Researcher: The target is a rhodanese domain-containing protein from Pseudomonadota.

Target sequence: MNPVDNAAPAAKTENLEISLASATELCRLGLGTMIDIRQSFEIEMKGAIPGTVHIPLSEVKLLLGHALTEDEQDVLDAGKPSDIDVREFFTTINRLHHAHDNILLCICNSGRRSLYAAQLLRSLGYAKALSVAGGFQAWKKQQQALQNA

Starting minibinder: ETAMTKMIRAAKRELEENPEATTAEIKRDANAFADRLMAKHGVTLPPRLKRILVDWLTEKAAE

Predicted structure:
Amino acid sequence: MNPVDNAAPAAKTENLEISLASATELCRLGLGTMIDIRQSFEIEMKGAIPGTVHIPLSEVKLLLGHALTEDEQDVLDAGKPSDIDVREFFTTINRLHHAHDNILLCICNSGRRSLYAAQLLRSLGYAKALSVAGGFQAWKKQQQALQNA
Amino acid sequence: ETAMTKMIRAAKRELEENPEATTAEIKRDANAFADRLMAKHGVTLPPRLKRILVDWLTEKAAE
């Protein structure tokens, strides 16, 4: 359990969630873009998901002036995130949104922070933003199952 | 590169270079290992980040 997941606000999950299988298929079809919103250290600890765009949620919140959780503030206090990734994120998202009405598929470690991320993106006009249920944990389990099959 | 990522990479290097000794050091006292690593690299971590690092080290040493 990633401690930052416990800070996510409670939200109705049935309107914003998508299964990992469906999110993966949307990406394979070029209809979705998977956004890994974990902090950089989490990716270093647990590994990346191939094919995702990495934009830490805390950097988006900081750019927009939104309140950070204590865990997010601690990361900021220990060193500033790169703002190049945030500019690249919005450039990419705007291009995809204009060209394909692309579905933004937020993924975190367990699926809680990505609910917040999907809501945030919808408030910014990305009306199709969704949260990948089960997050990186579900992806890792799926990869292990494929290796054992 | 954040301070947390730097510490994780530094720990991975020590585990790669000297797996048995580093694992034993972590198992003996993961907090002391983290303190040594931070001192070696001139890093200070807030308590919550240090706890996360220590928990991760404990998991890595148990693998």

Modeller: All structures and outcomes here come from computational prediction, not measurement.

Researcher: The first trial is K12N, in binder helix 1. Lys12 makes a salt bridge with target Glu44 and a hydrogen bond to its backbone. Would the variant outcompete the start?

Modeller: No, it is predicted to lose. It has no reliable placement on the target, probably because asparagine lacks lysine's reach and charge. Lys12 stays.

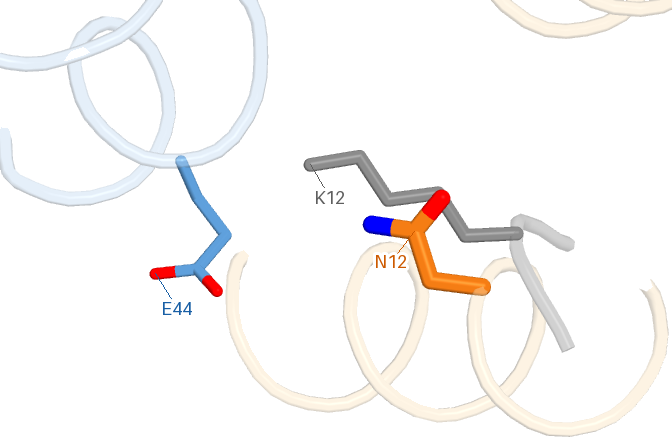
K12N beside target Glu44, with the old side chain gray, the new one orange and the target's residues blue. The close-ups each come from a single predicted structure, whose polar contacts are dashed; the text goes by what most predictions agree on, which may be fewer bonds.

Researcher: In helix 1, Ile8 rests against target Phe41, Glu44 and Met45. Is binding tighter, looser or the same with I8V?

Modeller: Tighter, as modelled, so I8V carries forward. Val8 keeps target Glu44 and Met45, though it and binder Ile52 lose Phe41. Binder Thr2 gains target Val75, and binder Thr5 trades Glu44 packing for a hydrogen bond to Phe41's backbone. The smaller side chain may let the helix settle better.

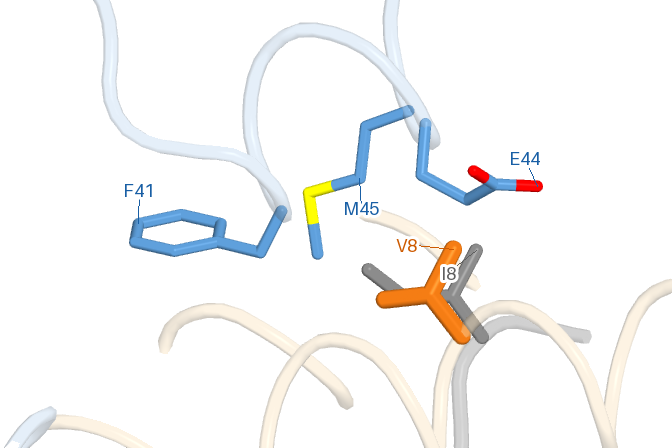
I8V with target Phe41, Glu44 and Met45.

Researcher: Is V8K, replacing that valine against target Glu44 and Met45, harmful or helpful?

Modeller: Very harmful, the prediction suggests. No convincing complex forms, perhaps because a long, charged side chain cannot fit this snug site. Val8 stays.

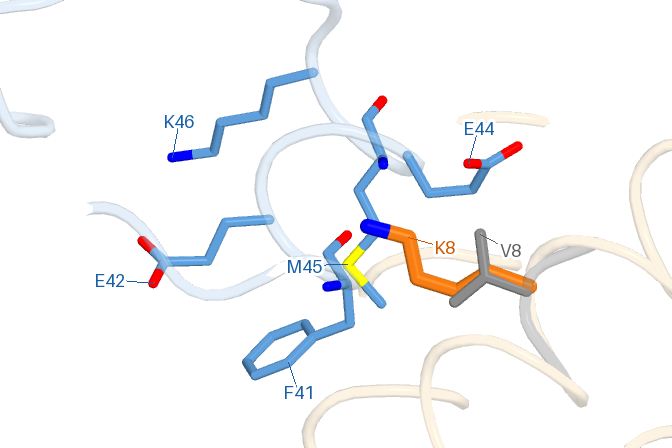
V8K overlaid on the earlier pose, near target Phe41, Glu44 and Met45.

Researcher: V8M/R9Y/L49I changes Val8 again, along with Arg9, salt-bridged to target Glu44, and Leu49 in helix 4, against target Asp74 and Val75. Beneficial, detrimental or neutral?

Modeller: Strongly detrimental in the prediction, so none is kept. The binding position becomes uncertain. Lost charge or altered packing could be responsible, but the edits cannot be separated.

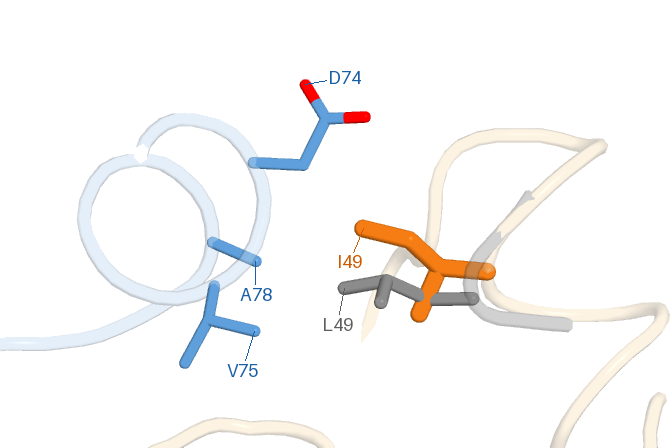
L49I overlaid on the earlier pose, with target Asp74, Val75 and Ala78.

Researcher: Is the binder improved by R9E alone, at the arginine paired with target Glu44?

Modeller: It appears not; predicted binding worsens. Glu9 still touches target Glu44, but repulsion likely replaces attraction. Arg9 stays.

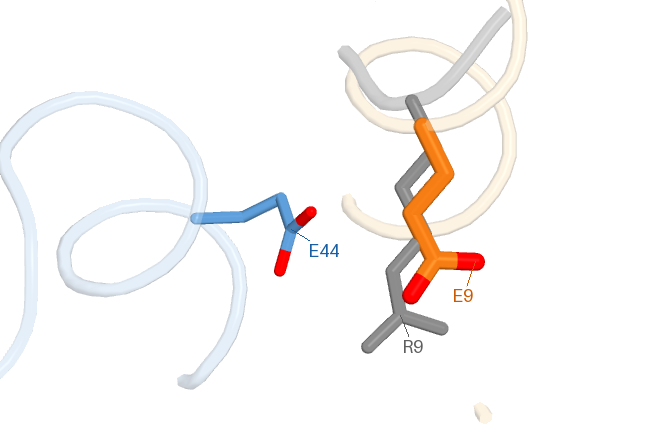
R9E beside target Glu44.

Researcher: R9N/P46Y/L49Y replaces that arginine, the loop's Pro46 against target Asp74 and Ala78, and Leu49 against target Asp74 and Val75. Would it outcompete the best design so far?

Modeller: No, it is expected to lose badly, and is dropped. No dependable arrangement emerges. Asparagine cannot form the salt bridge, and the tyrosines may crowd the target helix.

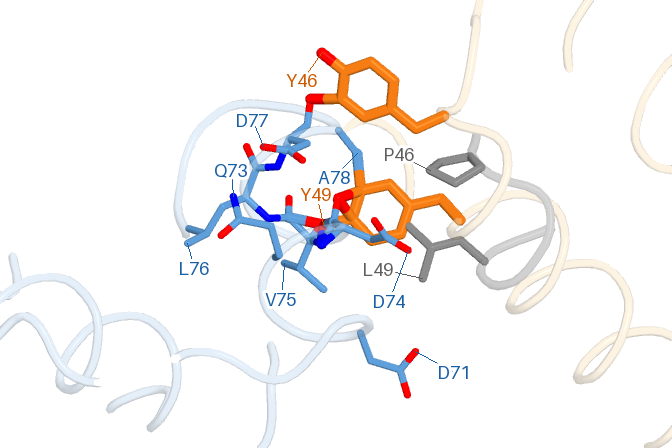
L49Y and P46Y near target Asp74, Val75 and Ala78.

Researcher: Thr5, in helix 1, hydrogen-bonds to target Phe41's backbone. What is the verdict on T5L: tighter, looser or the same?

Modeller: Tighter, by prediction, so T5L joins I8V. Leu5 lies against target Ser40, Phe41 and Glu44, and binder Lys12 adds packing with Glu44. Broader contact seems to outweigh the lost hydrogen bond.

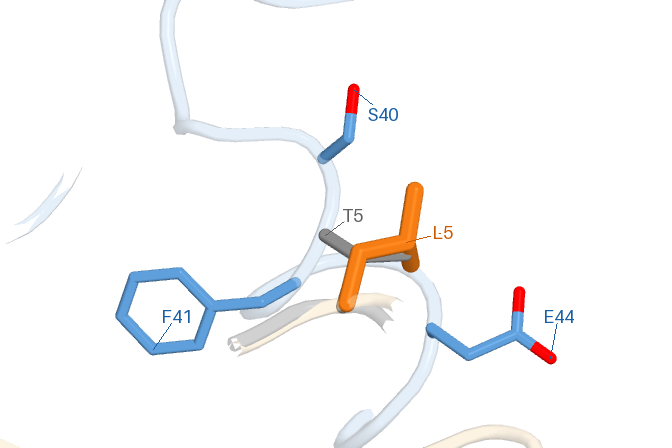
T5L with target Ser40, Phe41 and Glu44.

Researcher: Next is P46K/R48K/I52W. Pro46 touches target Asp74 and Ala78. In helix 4, Arg48 pairs with target Glu70 and Asp74, and Ile52 meets target Met45. Harmful or helpful?

Modeller: Harmful, apparently, with weaker predicted binding, so none stays. The binder shifts: its Lys46 pairs with target Asp74, its Lys48 with Asp71 and its Glu59 with the target's own Lys46, while its Trp52 meets Phe41. These contacts seemingly fail to make up for the original fit.

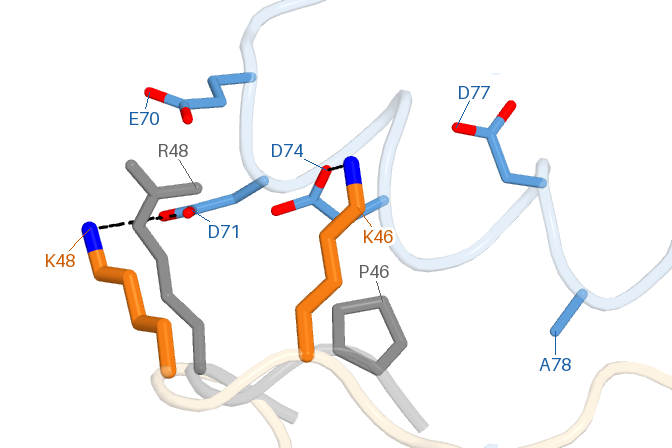
R48K and P46K near target Glu70, Asp71, Asp74 and Ala78.

Researcher: T2D/L5T/L53Y changes loop residue Thr2, which touches target Val75, Lys80 and Pro81 and shares a backbone hydrogen bond with Lys80. Leu5 covers target Ser40, Phe41 and Glu44, while Leu53, in helix 4, grazes target Met45. Beneficial, detrimental or neutral?

Modeller: Beneficial, as computed, making this the best design so far. Asp2 keeps only target Val75, Thr5 regains its bond to target Phe41 and touches Glu44, and Tyr53 remains peripheral. Binder Trp56 loses a hydrogen bond to target Met45's backbone. The contacts don't explain the gain, and no single edit can take credit.

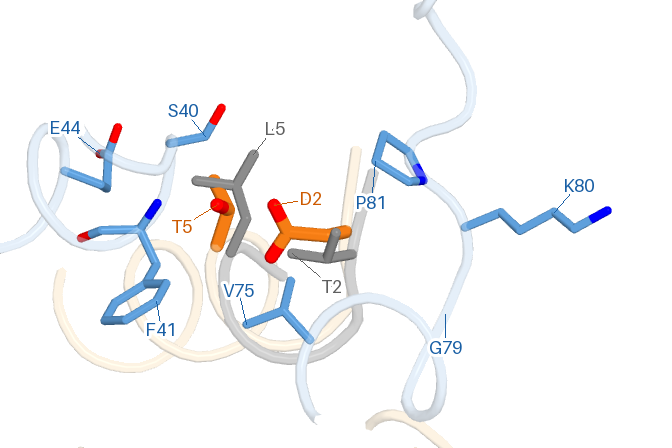
T2D and L5T with target Ser40, Phe41, Glu44, Val75 and Lys80.

Researcher: Does E1M/D2T/Y53F improve it? Binder Glu1 brushes target Lys80, Asp2 rests on target Val75, and Tyr53 skims target Met45.

Modeller: It appears not; modelled binding worsens sharply, and the edits are dropped. The replacements make similar contacts, although binder Thr5 loses its packing with target Glu44. So large an effect has no clear explanation.

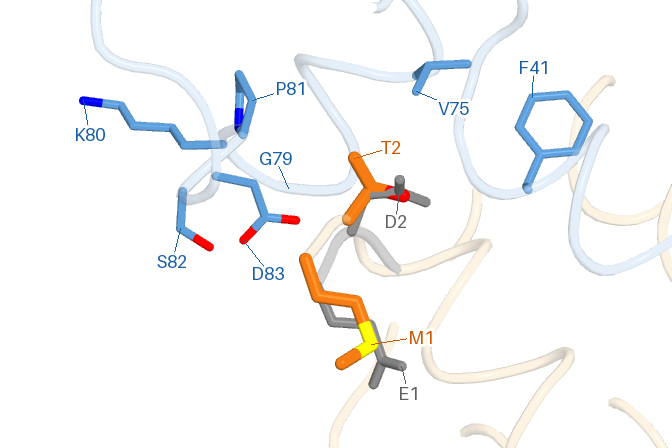
D2T and E1M near target Val75, Lys80 and Pro81.

Researcher: Ala3, in helix 1, sits against target Ala78. Would A3I outcompete the best design so far?

Modeller: No, it is predicted to lose by a wide margin. Ile3 still touches target Ala78, so the contacts give no reason, though its branching near the backbone may fit poorly. Ala3 stays.

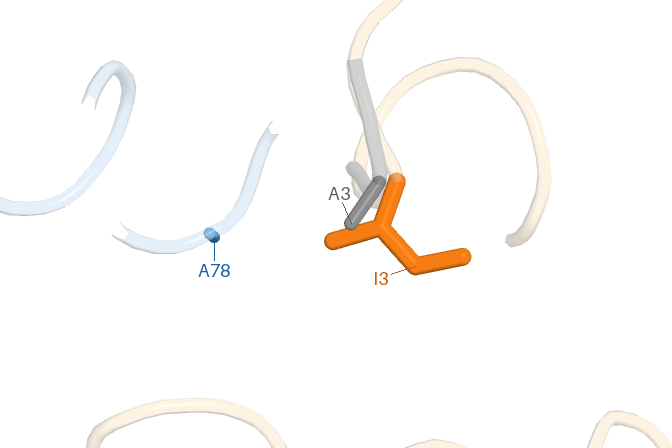
A3I beside target Ala78.

Researcher: T5H replaces the threonine that bonds to target Phe41's backbone and touches Glu44. Tighter, looser or the same?

Modeller: Much looser, as modelled. His5 contacts target Ser40, Phe41 and Glu44, as leucine does, but the binder shifts, and its Trp56 bonds to target Met45's backbone. A rigid ring may be harder to accommodate. Thr5 stays.

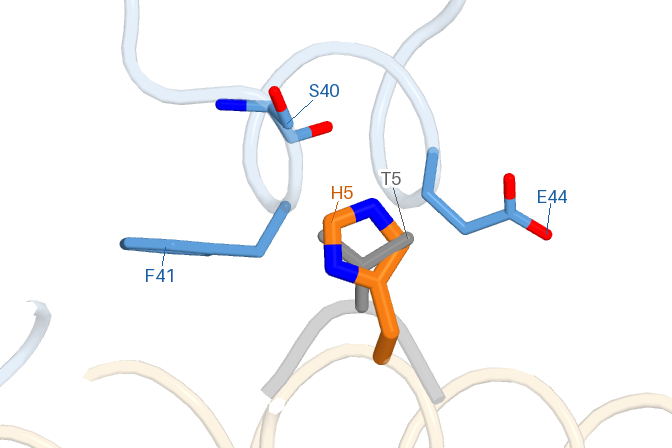
T5H with target Ser40, Phe41 and Glu44.

Researcher: R9F/I52Y/W56R changes Arg9, paired with target Glu44, and helix 4's Ile52 and Trp56, both against target Met45. Harmful or helpful?

Modeller: Apparently very harmful, so none is kept. The prediction finds no trustworthy binding position. Losing the salt bridge and disturbing the hydrophobic cover of target Met45 could both contribute.

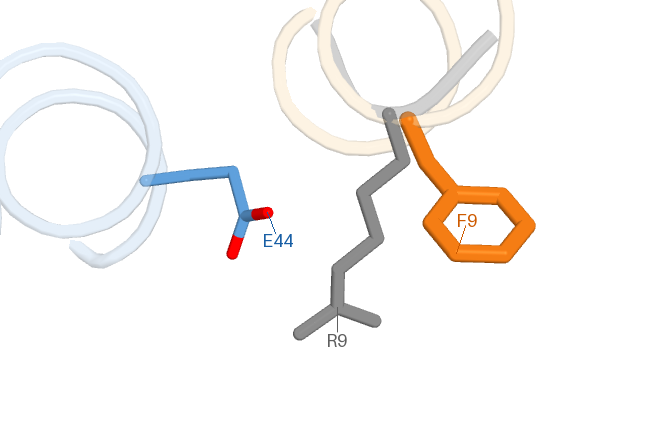
R9F overlaid on the earlier pose, beside target Glu44.

Researcher: Binder Tyr53 hardly reaches target Met45. Is Y53I beneficial, detrimental or neutral?

Modeller: Detrimental, by prediction, so tyrosine stays. Ile53 is just as marginal at the interface, which leaves the difference unexplained by contacts.

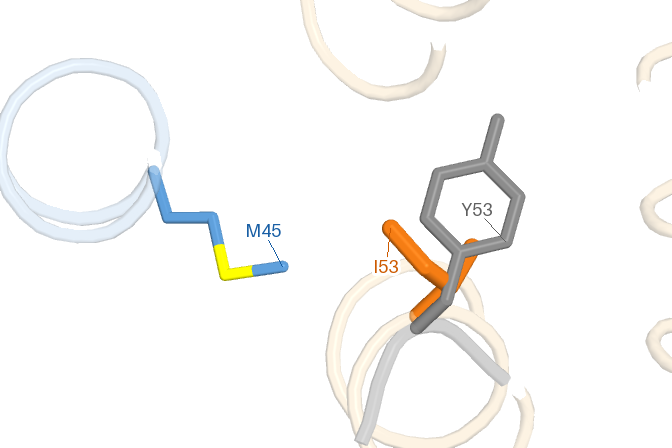
Y53I near target Met45.

Researcher: Is the binder improved by A3N, at the alanine facing target Ala78?

Modeller: It appears not; predicted binding is about the same, and Ala3 stays. Asn3 keeps the contact and hydrogen-bonds to target Ala78's backbone, perhaps offsetting the cost of its size.

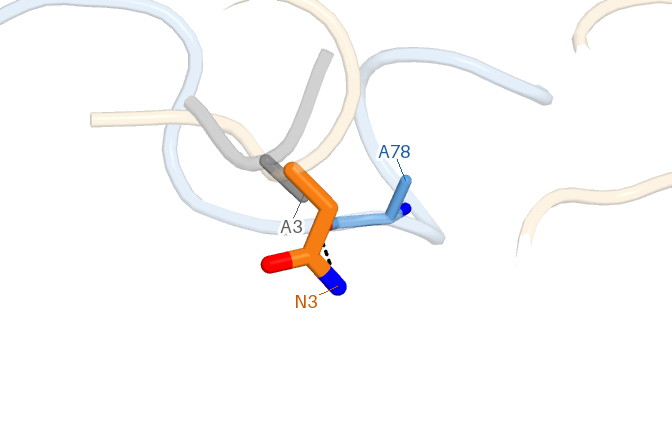
A3N beside target Ala78.

Researcher: Terminal Glu1 only brushes target Lys80. Would E1A outcompete the best design so far?

Modeller: Plausibly not; they look evenly matched in the prediction. Ala1 has no consistent target contact, suggesting the glutamate contributes little. Glu1 remains.

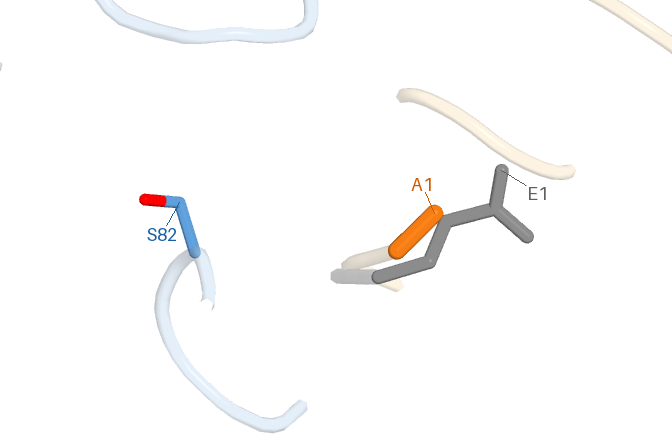
E1A near target Ser82.

Researcher: D2M/R48K/W56L changes Asp2 on target Val75, Trp56 on target Met45, and Arg48, which pairs with target Glu70, Asp71 and Asp74 and bonds to Glu70's backbone. Tighter, looser or the same?

Modeller: Far looser, as computed, so all are dropped. The binder has no clear placement. Lysine may not reproduce arginine's network, and leucine offers less surface than tryptophan, but neither effect is isolated.

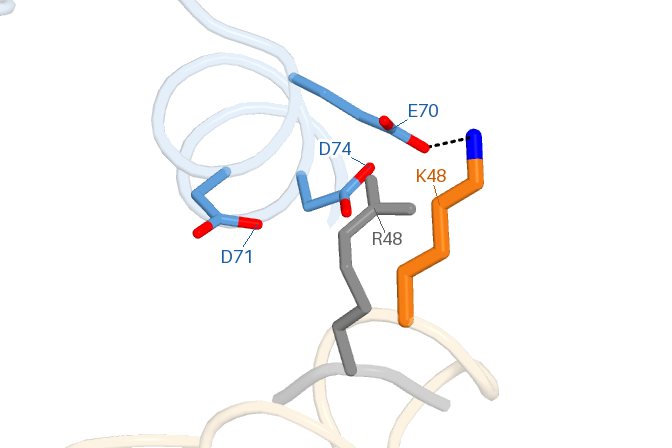
R48K with target Glu70, Asp71 and Asp74.

Researcher: Is T5W harmful or helpful, where threonine bonds to target Phe41's backbone and touches Glu44?

Modeller: Very harmful, going by the prediction. Trp5 touches and hydrogen-bonds to target Glu44, but binder Arg9 loses its salt bridge there. The bulky ring probably disrupts that pairing. Thr5 stays.

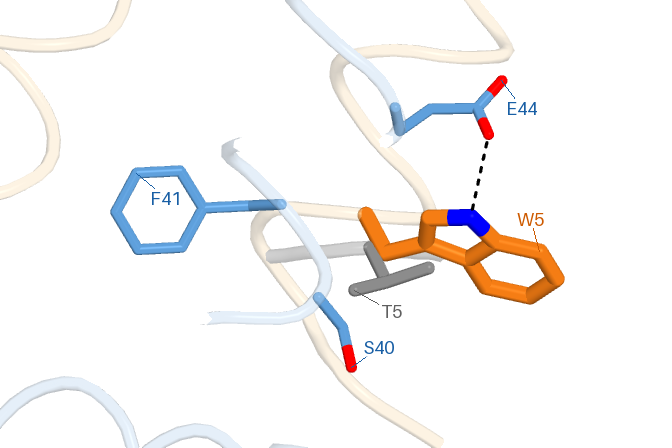
T5W with target Ser40, Phe41 and Glu44.

Researcher: Binder Trp56 lies against target Met45. Is W56F beneficial, detrimental or neutral?

Modeller: Detrimental, as modelled. Phe56 keeps that contact and binder Ile52 gains target Pro3, but binder Thr5 loses its packing with target Glu44, and binder Arg48 its salt bridge with target Asp74. The smaller ring may support the wider interface less well. Trp56 stays.

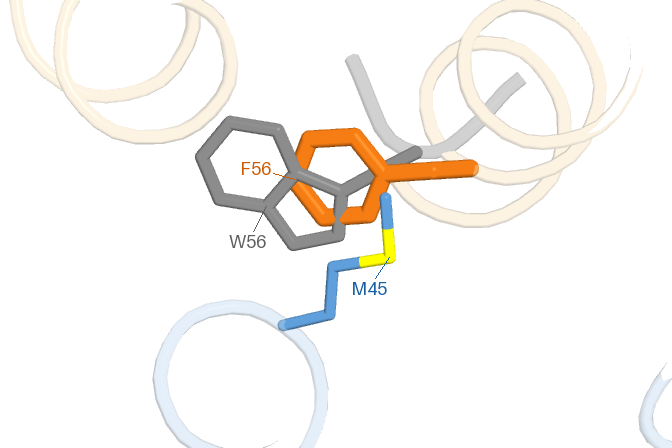
W56F beside target Met45.

Researcher: Which design ranks best overall?

Modeller: The one carrying T2D/I8V/L53Y, with position 5 back at threonine. It is predicted to bind far better than the start, with a confidently modelled interface.

Its sequence: EDAMTKMVRAAKRELEENPEATTAEIKRDANAFADRLMAKHGVTLPPRLKRIYVDWLTEKAAE

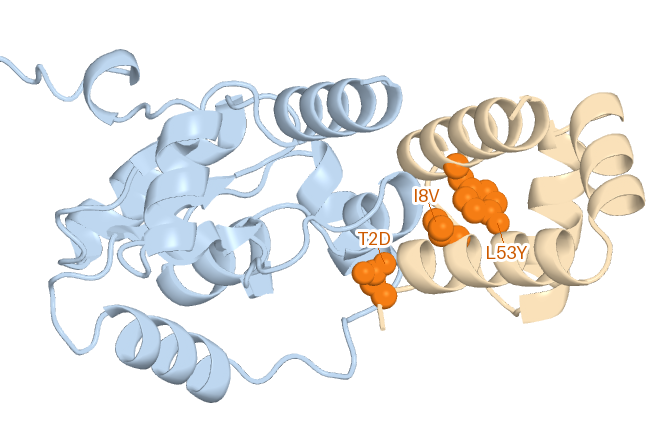
The final complex, target pale blue and binder pale orange, with side chains that differ from the start as orange spheres.

Researcher: What does this target want from a binder?

Modeller: The predictions favor long, positive side chains facing its acidic residues: binder Arg9 and Lys12 at target Glu44, and binder Arg48 at target Glu70, Asp71 and Asp74.

They also favor hydrophobic packing, with the binder's compact Val8, Ile52 and large Trp56 around target Met45, binder Met4 on target Phe41, and binder Pro46 and Leu49 along target Asp74, Val75 and Ala78. Support is less direct for binder Met4, which is never edited, and for positions 2, 46, 48, 49 and 52, which change only in combinations.

Elsewhere on the binder, they favor threonine or leucine at 5, alanine or asparagine at 3, and Asp2 together with Tyr53. They argue against removing or reversing the positive charges facing target Glu44, and against lysine at 8, isoleucine at 3 or 53, aromatic rings at 5 and a smaller ring at 56.